The target is a tRNA-specific adenosine deaminase from Dialister.

Target sequence: MTDTEYMQIALDEAQKAYHEGEIPIGAVLVYKDIILAADHNRCEATFDPTSHAEVNVIRAASHFLSKWRLTDTRLYVTIEPCPMCAGAIMNARIPHLIYGAANPLYGGIDSCFHIGEGMANHTLDITSGILKEKCQTLMDDFFIHRRK

Starting minibinder sequence: RKEEIEEIEEEIRLEVSSMMRMASIYAINIANYFAKIEESEEEGDEEEYEELIEDFELMLRVFKYFMGNDVKRIVEKLKKLKKLQ

The predicted pose of the binder on its target:
């Protein structure tokens, strides 16, 4: 399985979020060759401001592995994590973060903050731009068409 | 009414496509893990065999969870579509 194939699964989740009226961000957490979790943003459905795609897959994967340190995993997310999710990723000891499009207004990795740099107890390997245009287009379409 | 039906039909198409993509990935992984387990058994690598068995059980448990949830959501949408006729 390639990074693009895993990101397409995350993008599928983002598309489900779009149709549910959620901000269309999806995530996949992979342990070795096993997809442990695939989910999307659920803030509106759950009335929970922390129910971001990243947090949802971290929680599910932790339950499946019966541990909270996810050291043998890769996290795929369609949009650059915000500061909250970047902190959750670091706290979970996830070594590899792969994201699609930047989040220029809120991004915690490279846009507004640089969470994961200079941290004493964990090193985060970052890959960006996987299916970037598709991930960005879905976000753009959502905010253009969502006038409530 | 037609717009609501078309929207649900598009949601079902997305859910089915997503489920099939996930199922294809798991099918490949199941076949590969089964082959690795057989190889480790033939080579007598007890440590690798035990690790592969644990990972295989985990993989099957996760597969059951995801497929079960996908089917449930699709069935719910189909029931909603039937009510709209």
């Amino acid at each position: 399985m390639t990074d693009t194939e895993y990101m397409q699964i995350a993008l599928d989740e983002a598309q489900k979020a779009y149709h549910e009226g959620e901000i269309p961000i999806g995530a996949v957490l992979v342990y070795k060759d096993i997809i442990l979790a695939a989910d999307h943003n659920r803030c509106e459905a759950t009335f929970d401001p922390t129910s971001h795609a990243e947090v949802n897959v971290i929680r599910a994967a932790s339950h499946f592995l019966s541990k909270w340190r996810l050291t043998d995993t890769r996290l795929y997310v369609t949009i650059e994590p915000c500061p909250m999710c970047a902190g959750a990723i670091m706290n979970a000891r996830i070594p590899h973060l792969i994201y699609g499009a930047a989040n220029p207004l809120y991004g915690g990795i490279d846009s507004c903050f640089h969470i994961g740099e200079g941290m004493a107890n964990h090193t985060l390997d970052i890959t960006s731009g996987i299916l970037k245009e598709k991930c960005q287009t879905l976000m753009d379409d959502f905010f253009i068409h969502r006038r409530k | 009414r037609k717009e609501e039906i078309e929207e649900i039909e598009e949601e079902i198409r997305l859910e089915v496509s997503s489920m099939m993509r996930m199922a294809s990935i798991y099918a490949i992984n199941i076949a590969n893990y089964f082959a690795k387990i057989e190889e480790s058994e033939e080579e007598g690598d007890e440590e690798e065999y035990e690790e592969l068995i644990e990972d295989f059980e985990l993989m099957l448990r996760v597969f059951k969870y995801f497929m079960g949830n996908d089917v449930k959501r699709i069935v719910e949408k189909l029931k909603k579509l039937k009510k709209l006729q």

All structures and binding outcomes here are predictions, with no affinity measurements behind them.

The first variant carries E10I and R21M in binder helix 1 and R61I in helix 2. Binder Glu10 and Arg61 only graze target His19 and Phe64, respectively, while Arg21 lies against target Gln8 and forms a salt bridge with Asp12. The variant scores level with the starting design, which remains the parent sequence, the best design so far. Both isoleucines make firmer contact, but Met21 gives up the salt bridge, so gains and losses may cancel.

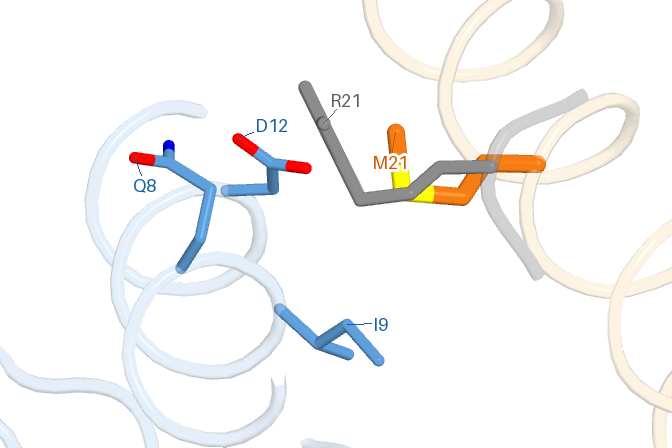
R21M near target Gln8, Ile9 and Asp12, with the old side chain gray, the new one orange and target residues blue. Only one of the repeated predictions is pictured each time, with dashes for its possible hydrogen bonds; some don't hold up in repeat predictions, and the text doesn't count them.

Next come S18N, D55H and L58M. In helix 1, Ser18 touches target Asp12 and hydrogen-bonds to Lys16. In helix 2, Asp55 pairs with target Lys32, and Leu58 rests on Tyr31, Leu36 and Phe64. The modelled interaction gets far weaker, and the mutations are dropped. No reliable pose emerges to show which is responsible.

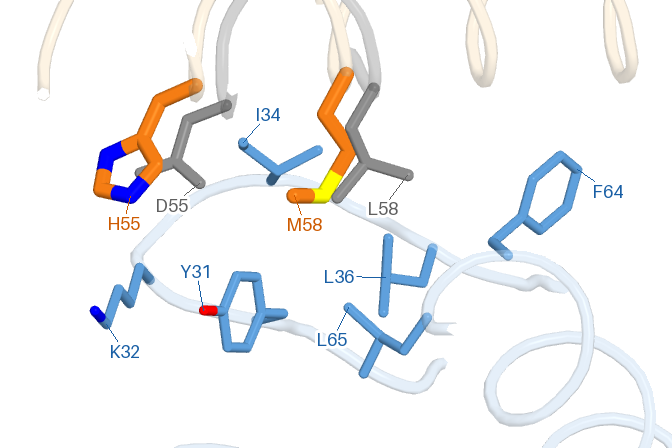
L58M and D55H with target Tyr31, Lys32, Leu36 and Phe64.

E15Q, D55L and L58A change the same helix 2 pair along with helix 1 Glu15, which forms a salt bridge with target Lys16 but sits near the like-charged Glu20. This variant scores far below the parent sequence. Gln15 and Leu55 cannot form salt bridges, binder Glu51 also lets go of target Lys32, and Ala58 makes no lasting contact. Lost charge pairing and lost hydrophobic burial probably both contribute.

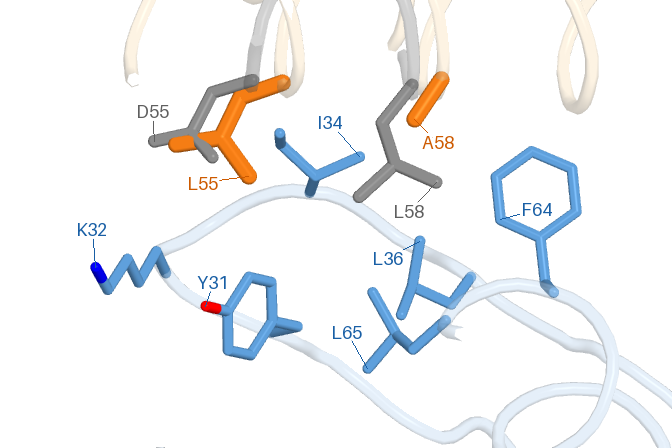
D55L and L58A beside target Tyr31, Lys32, Leu36 and Phe64.

I25W, L58Y and F66E alter three hydrophobic contacts. Helix 1 Ile25 meets target Met1, Ile9 and Ile35, while in helix 2 Leu58 covers the patch around Leu36 and Phe66 lies along Leu36, Ala37 and Ala38. The set is predicted to diminish binding sharply and is discarded. Without a dependable pose, crowding by the new rings and a charge against nonpolar surface are only possible explanations.

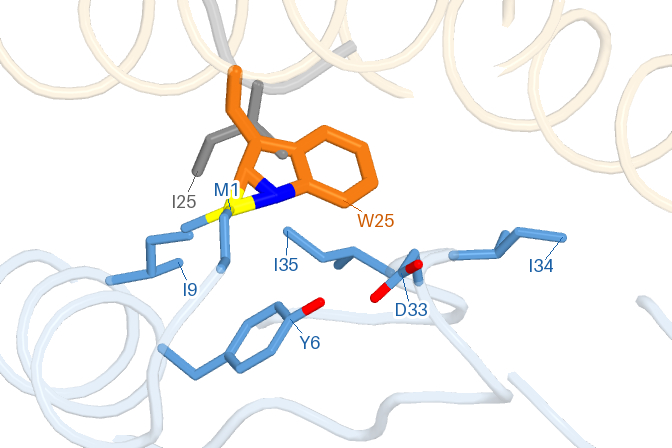
I25W among target Met1, Ile9 and Ile35.

R61V and V62W change neighbors in helix 2, where Arg61 brushes target Phe64 and Val62 sits against Leu36 and Phe64. The pair underperforms in silico. Val61 rests on Phe64, and Trp62 spreads across target Ile35 to Ala37, hydrogen-bonding to the Leu36 backbone. However, binder Leu58 loses Leu36 and Tyr65 loses Phe64, suggesting that the large ring displaces its neighbors.

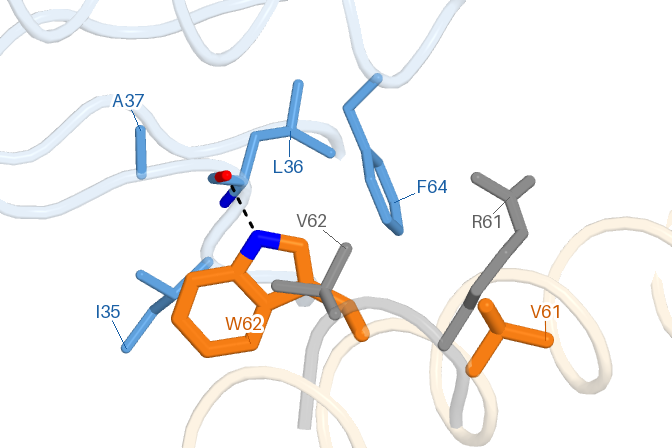
V62W and R61V with target Ile35, Leu36, Ala37 and Phe64.

With S18K, D55Q and L58F, the mutations fall on the serine that bonds to target Lys16, the aspartate paired with Lys32 and the leucine on Tyr31, Leu36 and Phe64. The variant scores far below the parent sequence and yields no trustworthy pose. A lysine beside target Lys16 could be repelled, and glutamine lacks the charge to pair with Lys32, but neither effect is isolated.

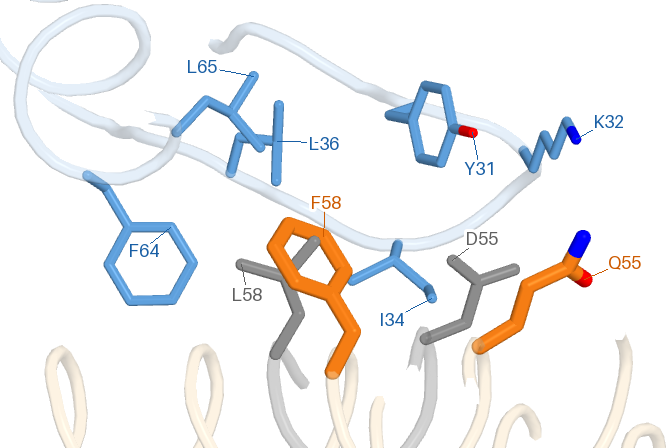
L58F and D55Q near target Tyr31, Lys32, Leu36 and Phe64.

M59L and Y65F both lie in helix 2, where Met59 contacts target Ile34 and Tyr65 contacts Phe64. The modelled interaction gets stronger, and this variant becomes the parent sequence. Both residues keep their partners. Binder Tyr26 now rests on target Ile35, and Phe66 trades Ala38 for Phe64. A less flexible aliphatic side chain and a ring without a hydroxyl may suit these nonpolar partners, though the credit cannot be divided.

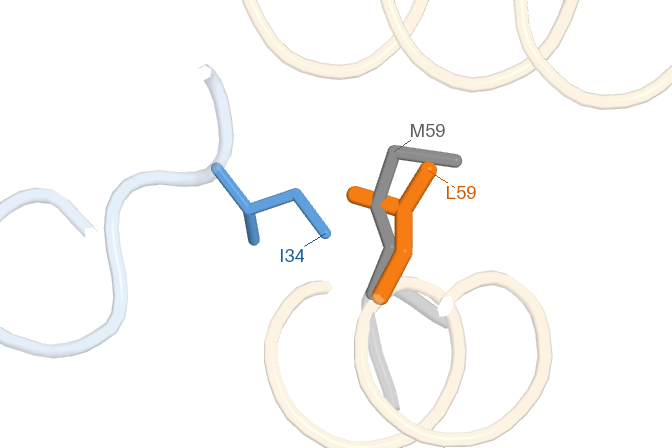
M59L next to target Ile34.

L59I, R61T and F65R act on helix 2, where Leu59 meets target Ile34, Arg61 skims Phe64 and Phe65 lies against it. Together they are predicted to diminish binding, so none is kept. The new residues have the same partners, but binder Phe66 loses Phe64. Arginine may cover that ring less well than phenylalanine, and the β-branched isoleucine and threonine are less favorable in a helix.

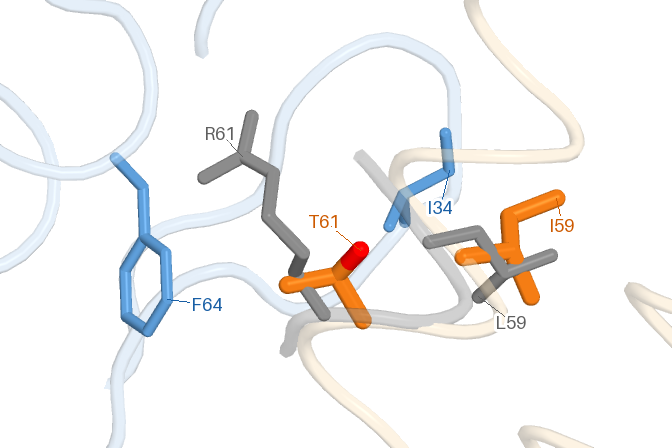
L59I and R61T with target Ile34 and Phe64.

In helix 1, S18Q and M22I replace the serine beside target Asp12 and Lys16 and the methionine on Ile9 and Ile35. The variant scores below the parent sequence. Ile22 retains those contacts, and Gln18 hydrogen-bonds to target Gln15 and the Asp12 backbone instead of Lys16. Binder Glu11 and Leu14 lose contacts along the same target helix, hinting that the longer side chain at 18 disturbs the fit.

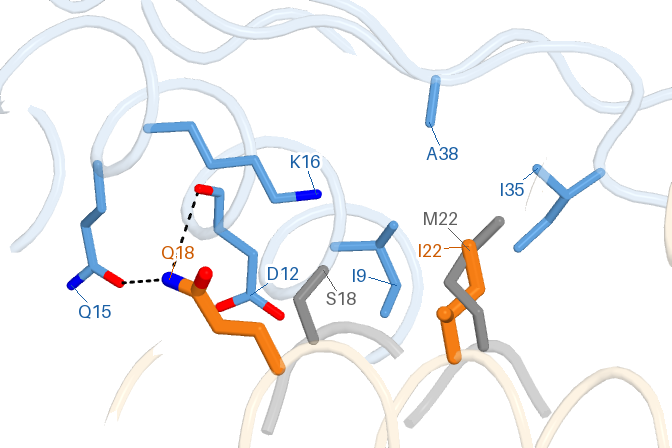
S18Q and M22I near target Ile9, Asp12, Gln15, Lys16 and Ile35.

E11Q, S17T and I25V are all in helix 1. Glu11 touches target His19, Ser17 has no stable partner, and Ile25 meets Met1, Ile9 and Ile35. The variant outperforms the parent sequence in silico and replaces it. Gln11 stays on His19, Thr17 remains unengaged, and Val25 keeps Met1 and Ile35. Binder Glu7 gains a hydrogen bond to His19, and Met22 shifts from Ile35 to Ala38. The smaller valine may let the helix settle, but no mutation is tested alone.

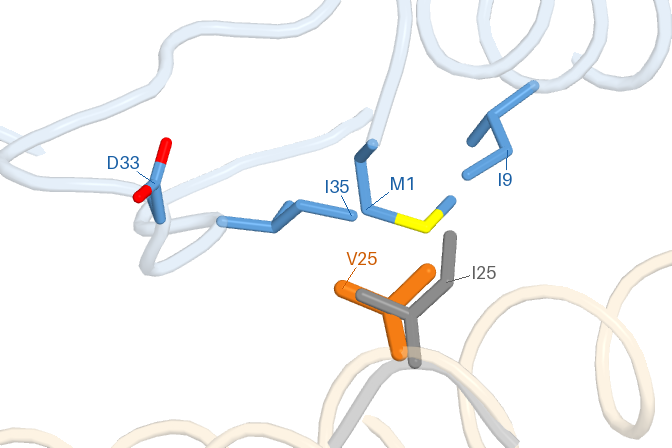
I25V with target Met1, Ile9 and Ile35.

E15Q and R73M remove opposite charges near target Lys16: helix 1 Glu15 forms a salt bridge with it, while helix 2 Arg73 brings a like charge close. The modelled interaction gets much weaker, and the parent sequence stays. Neither new residue holds a contact, and binder Tyr26 loses its packing against target Ile35. Both variants containing E15Q fare very poorly, which suggests that this salt bridge matters more than relieving nearby repulsion.

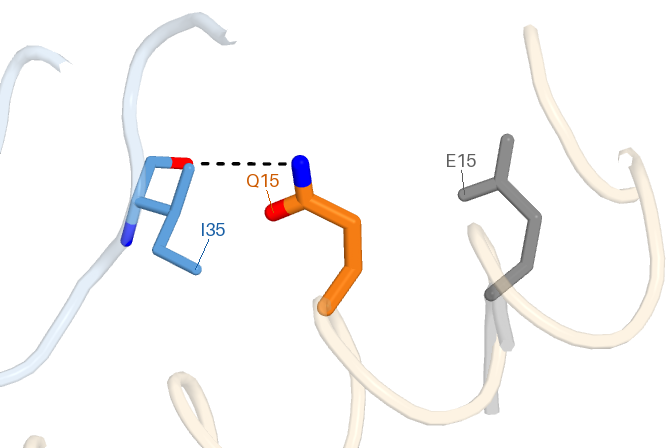
E15Q with target Ile35, the old binder superimposed on the new pose.

E51Q and L59P alter the helix 2 glutamate paired with target Lys32 and the leucine on Ile34. A large drop in binding is predicted, and both are set aside. Pro59 still touches Ile34, but Gln51 has no partner and binder Asp55 also loses its salt bridge to Lys32. Proline lacks the backbone NH that a helix uses for hydrogen bonding, so distortion may compound the lost charge.

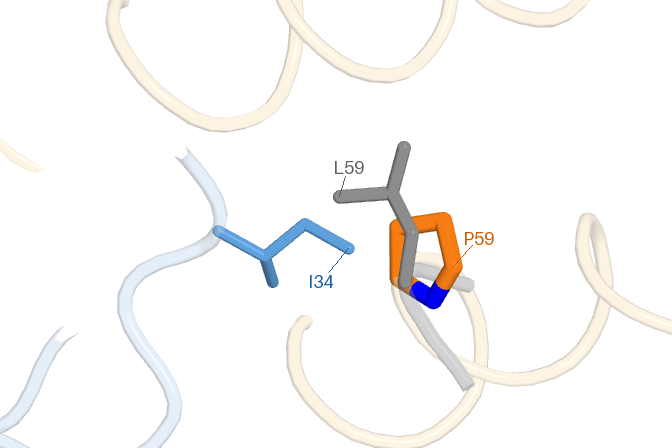
L59P beside target Ile34.

The next variant combines L14F, R21E and R73I. In helix 1, Leu14 lies on target Gln15 and His19, and Arg21 pairs with Asp12 while touching Gln8 and Ile9. Helix 2 Arg73 is near target Lys16. The combination underperforms in silico. Phe14 leaves His19 for Asp12, Gln15 and Lys16, and Ile73 makes no contact. Glu21 faces Asp12 with a like charge, plausibly costing more than the neutral methionine tried there earlier.

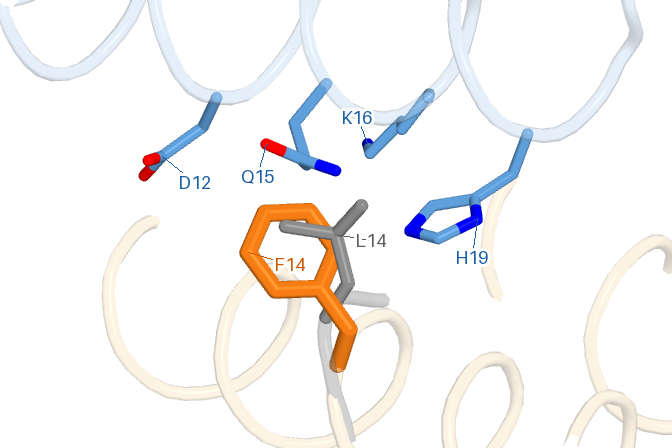
L14F with target Asp12, Gln15, Lys16 and His19.

Q11N, Y26F and F65Y each make a small chemical change. Helix 1 Gln11 touches target His19, Tyr26 lies on Ile35 and hydrogen-bonds to its backbone, and helix 2 Phe65 meets Phe64. The variant scores below the parent sequence. Asn11 and Tyr65 keep their partners, but Phe26 only grazes Ile35, having no hydroxyl for the bond. Binder Glu7 also loses His19 and Phe66 loses Phe64, so the cost may be shared.

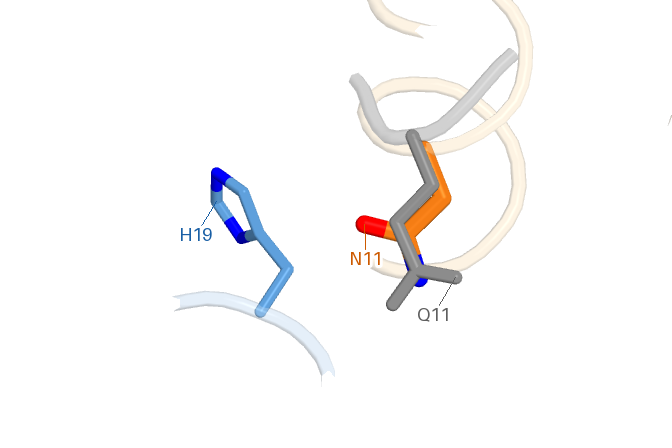
Q11N next to target His19.

E7K, F56L and F66H follow. Helix 1 Glu7 hydrogen-bonds to target His19. In helix 2, Phe56 has no lasting target contact, and Phe66 covers Leu36, Ala37 and Phe64. Predicted binding is essentially unchanged, and the parent sequence is retained. Lys7 merely brushes His19 and Leu56 stays unengaged, while His66 bonds to the Leu36 backbone. Binder Glu10 and Gln11 gain interactions with His19, perhaps compensating for Glu7.

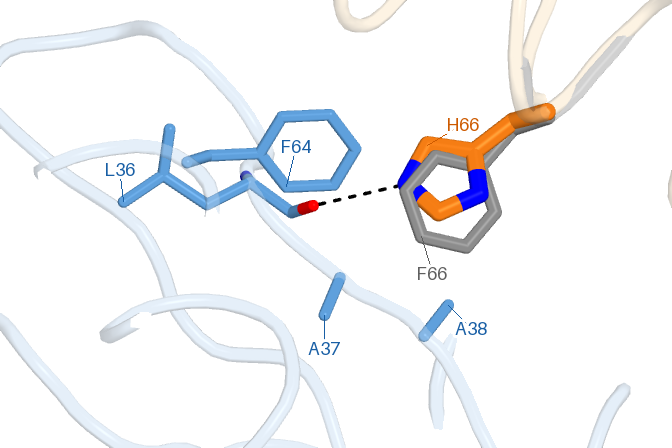
F66H near target Leu36, Ala37, Ala38 and Phe64.

E7T and L58W replace the helix 1 glutamate bonded to target His19 and the helix 2 leucine on Tyr31, Leu36 and Phe64. The modelled interaction gets weaker, so neither is adopted. Thr7 loses contact, while Trp58 extends to target Ile34 and Leu65, and binder Arg61 loses a hydrogen bond to the Phe64 backbone. Since replacing Glu7 was tolerated in the previous variant, a poor fit of the bulky ring is the likelier cause.

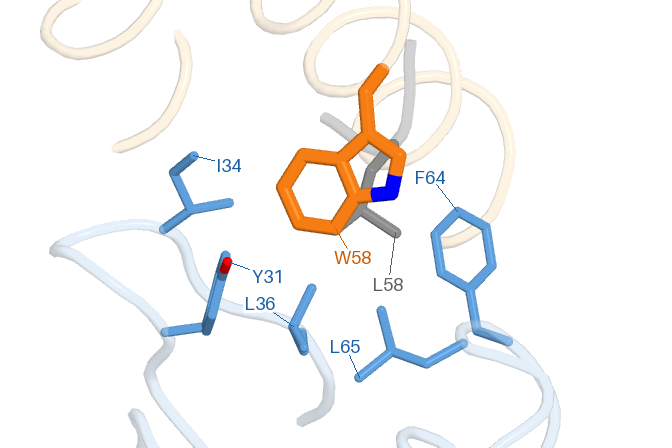
L58W among target Tyr31, Ile34, Leu36, Phe64 and Leu65.

M22L, I28R and F66Q span both helices. In helix 1, Met22 touches target Ile9 and Ala38, and Ile28 has no steady partner. Helix 2 Phe66 lies on Leu36, Ala37 and Phe64. The set is predicted to boost binding and becomes the parent sequence. Leu22 reaches Ile35 as well as Ile9 and Ala38, while Arg28 and Gln66 only skim Met1 and Ala38, respectively. Binder Glu10 and Gln11 gain interactions with His19, and Ser18 nestles against Lys16. Leucine may fill its site better, though its effect is not isolated.

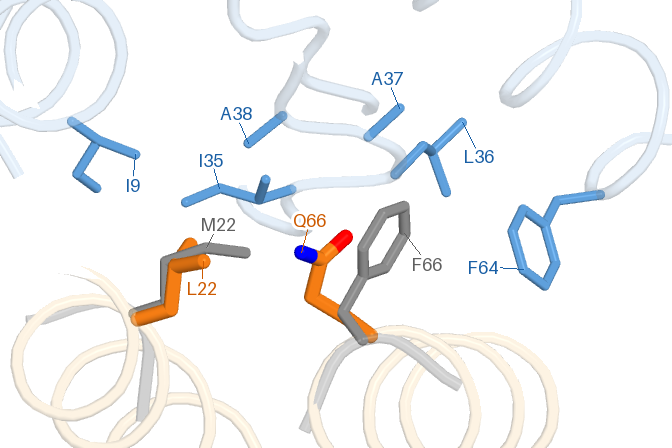
M22L and F66Q with target Ile9, Ile35, Leu36, Ala38 and Phe64.

S18A and K36R in helix 1 join E48A in helix 2. Ser18 touches target Asp12 and Lys16 and hydrogen-bonds to the latter, whereas Lys36 and Glu48 have no stable partners in this parent sequence. The variant scores about the same and is not carried forward. Ala18 keeps both contacts without the bond, Arg36 grazes target Asp33, and Ala48 stays unengaged.

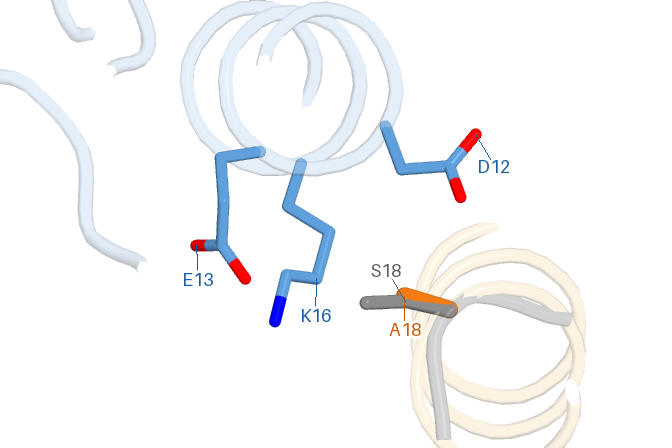
S18A beside target Asp12, Glu13 and Lys16.

S18A, at the serine bonded to target Lys16, is then paired with E46K, at a helix 2 position with no persistent target contact. The modelled interaction holds steady, as does the parent sequence. Ala18 again fits against Asp12 and Lys16, Lys46 finds no partner, and binder Glu7 loses its bond to His19. Given the poorer variants containing Asn18, Lys18 or Gln18, small size appears to matter more here than the hydroxyl.

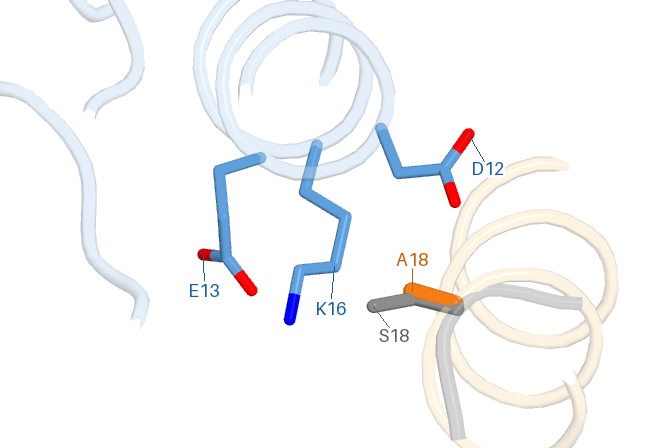
S18A with target Asp12, Glu13 and Lys16.

The best design overall carries E11Q, S17T, M22L, I25V, I28R, M59L, Y65F and F66Q. It scores far above the starting design, and its interface is predicted with confidence.

Final sequence: RKEEIEEIEEQIRLEVTSMMRLASVYARNIANYFAKIEESEEEGDEEEYEELIEDFELLLRVFKFQMGNDVKRIVEKLKKLKKLQ

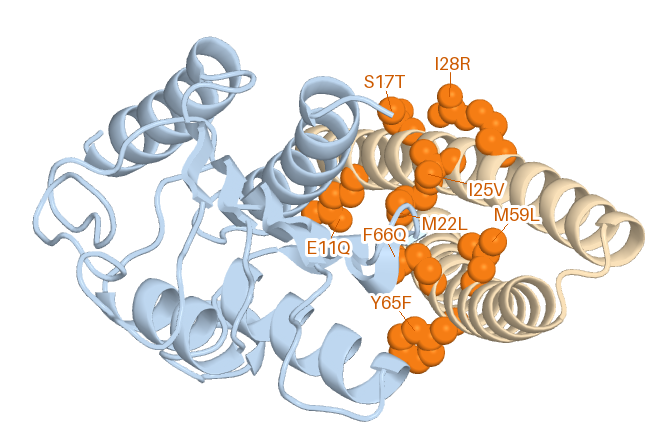
The final complex, with the target pale blue, the binder pale orange and side chains that differ from the start as orange spheres.

For this target, the predictions favor moderately sized hydrophobic side chains at the center of the interface. Binder Leu22 and Val25 cover the surface formed by target Met1, Ile9, Ile35 and Ala38. Leu58, Leu59, Val62 and Phe65 cover Tyr31, Ile34, Leu36 and Phe64. Every variant replacing Leu58 scores lower, although each also carries other mutations. Position 66 tolerates the polar histidine and glutamine.

Around that center, the predictions favor complementary charges: binder Glu15 for target Lys16, Glu51 and Asp55 for Lys32, and Arg21 for Asp12, although methionine at 21 is tolerated in one combination. Position 18 suits a small residue, serine or alanine. The best design also keeps Leu14 against target Gln15, Lys16 and His19, with backbone hydrogen bonds from Gln11 to His19, Tyr26 to Ile35 and Asn29 to Asp33.

The predictions argue against large rings at binder positions 25, 58 and 62, longer side chains at 18, an acid facing target Asp12, proline within helix 2, and neutralizing the acids that meet target Lys16 and Lys32. Touching more of the target does not by itself strengthen the modelled interaction.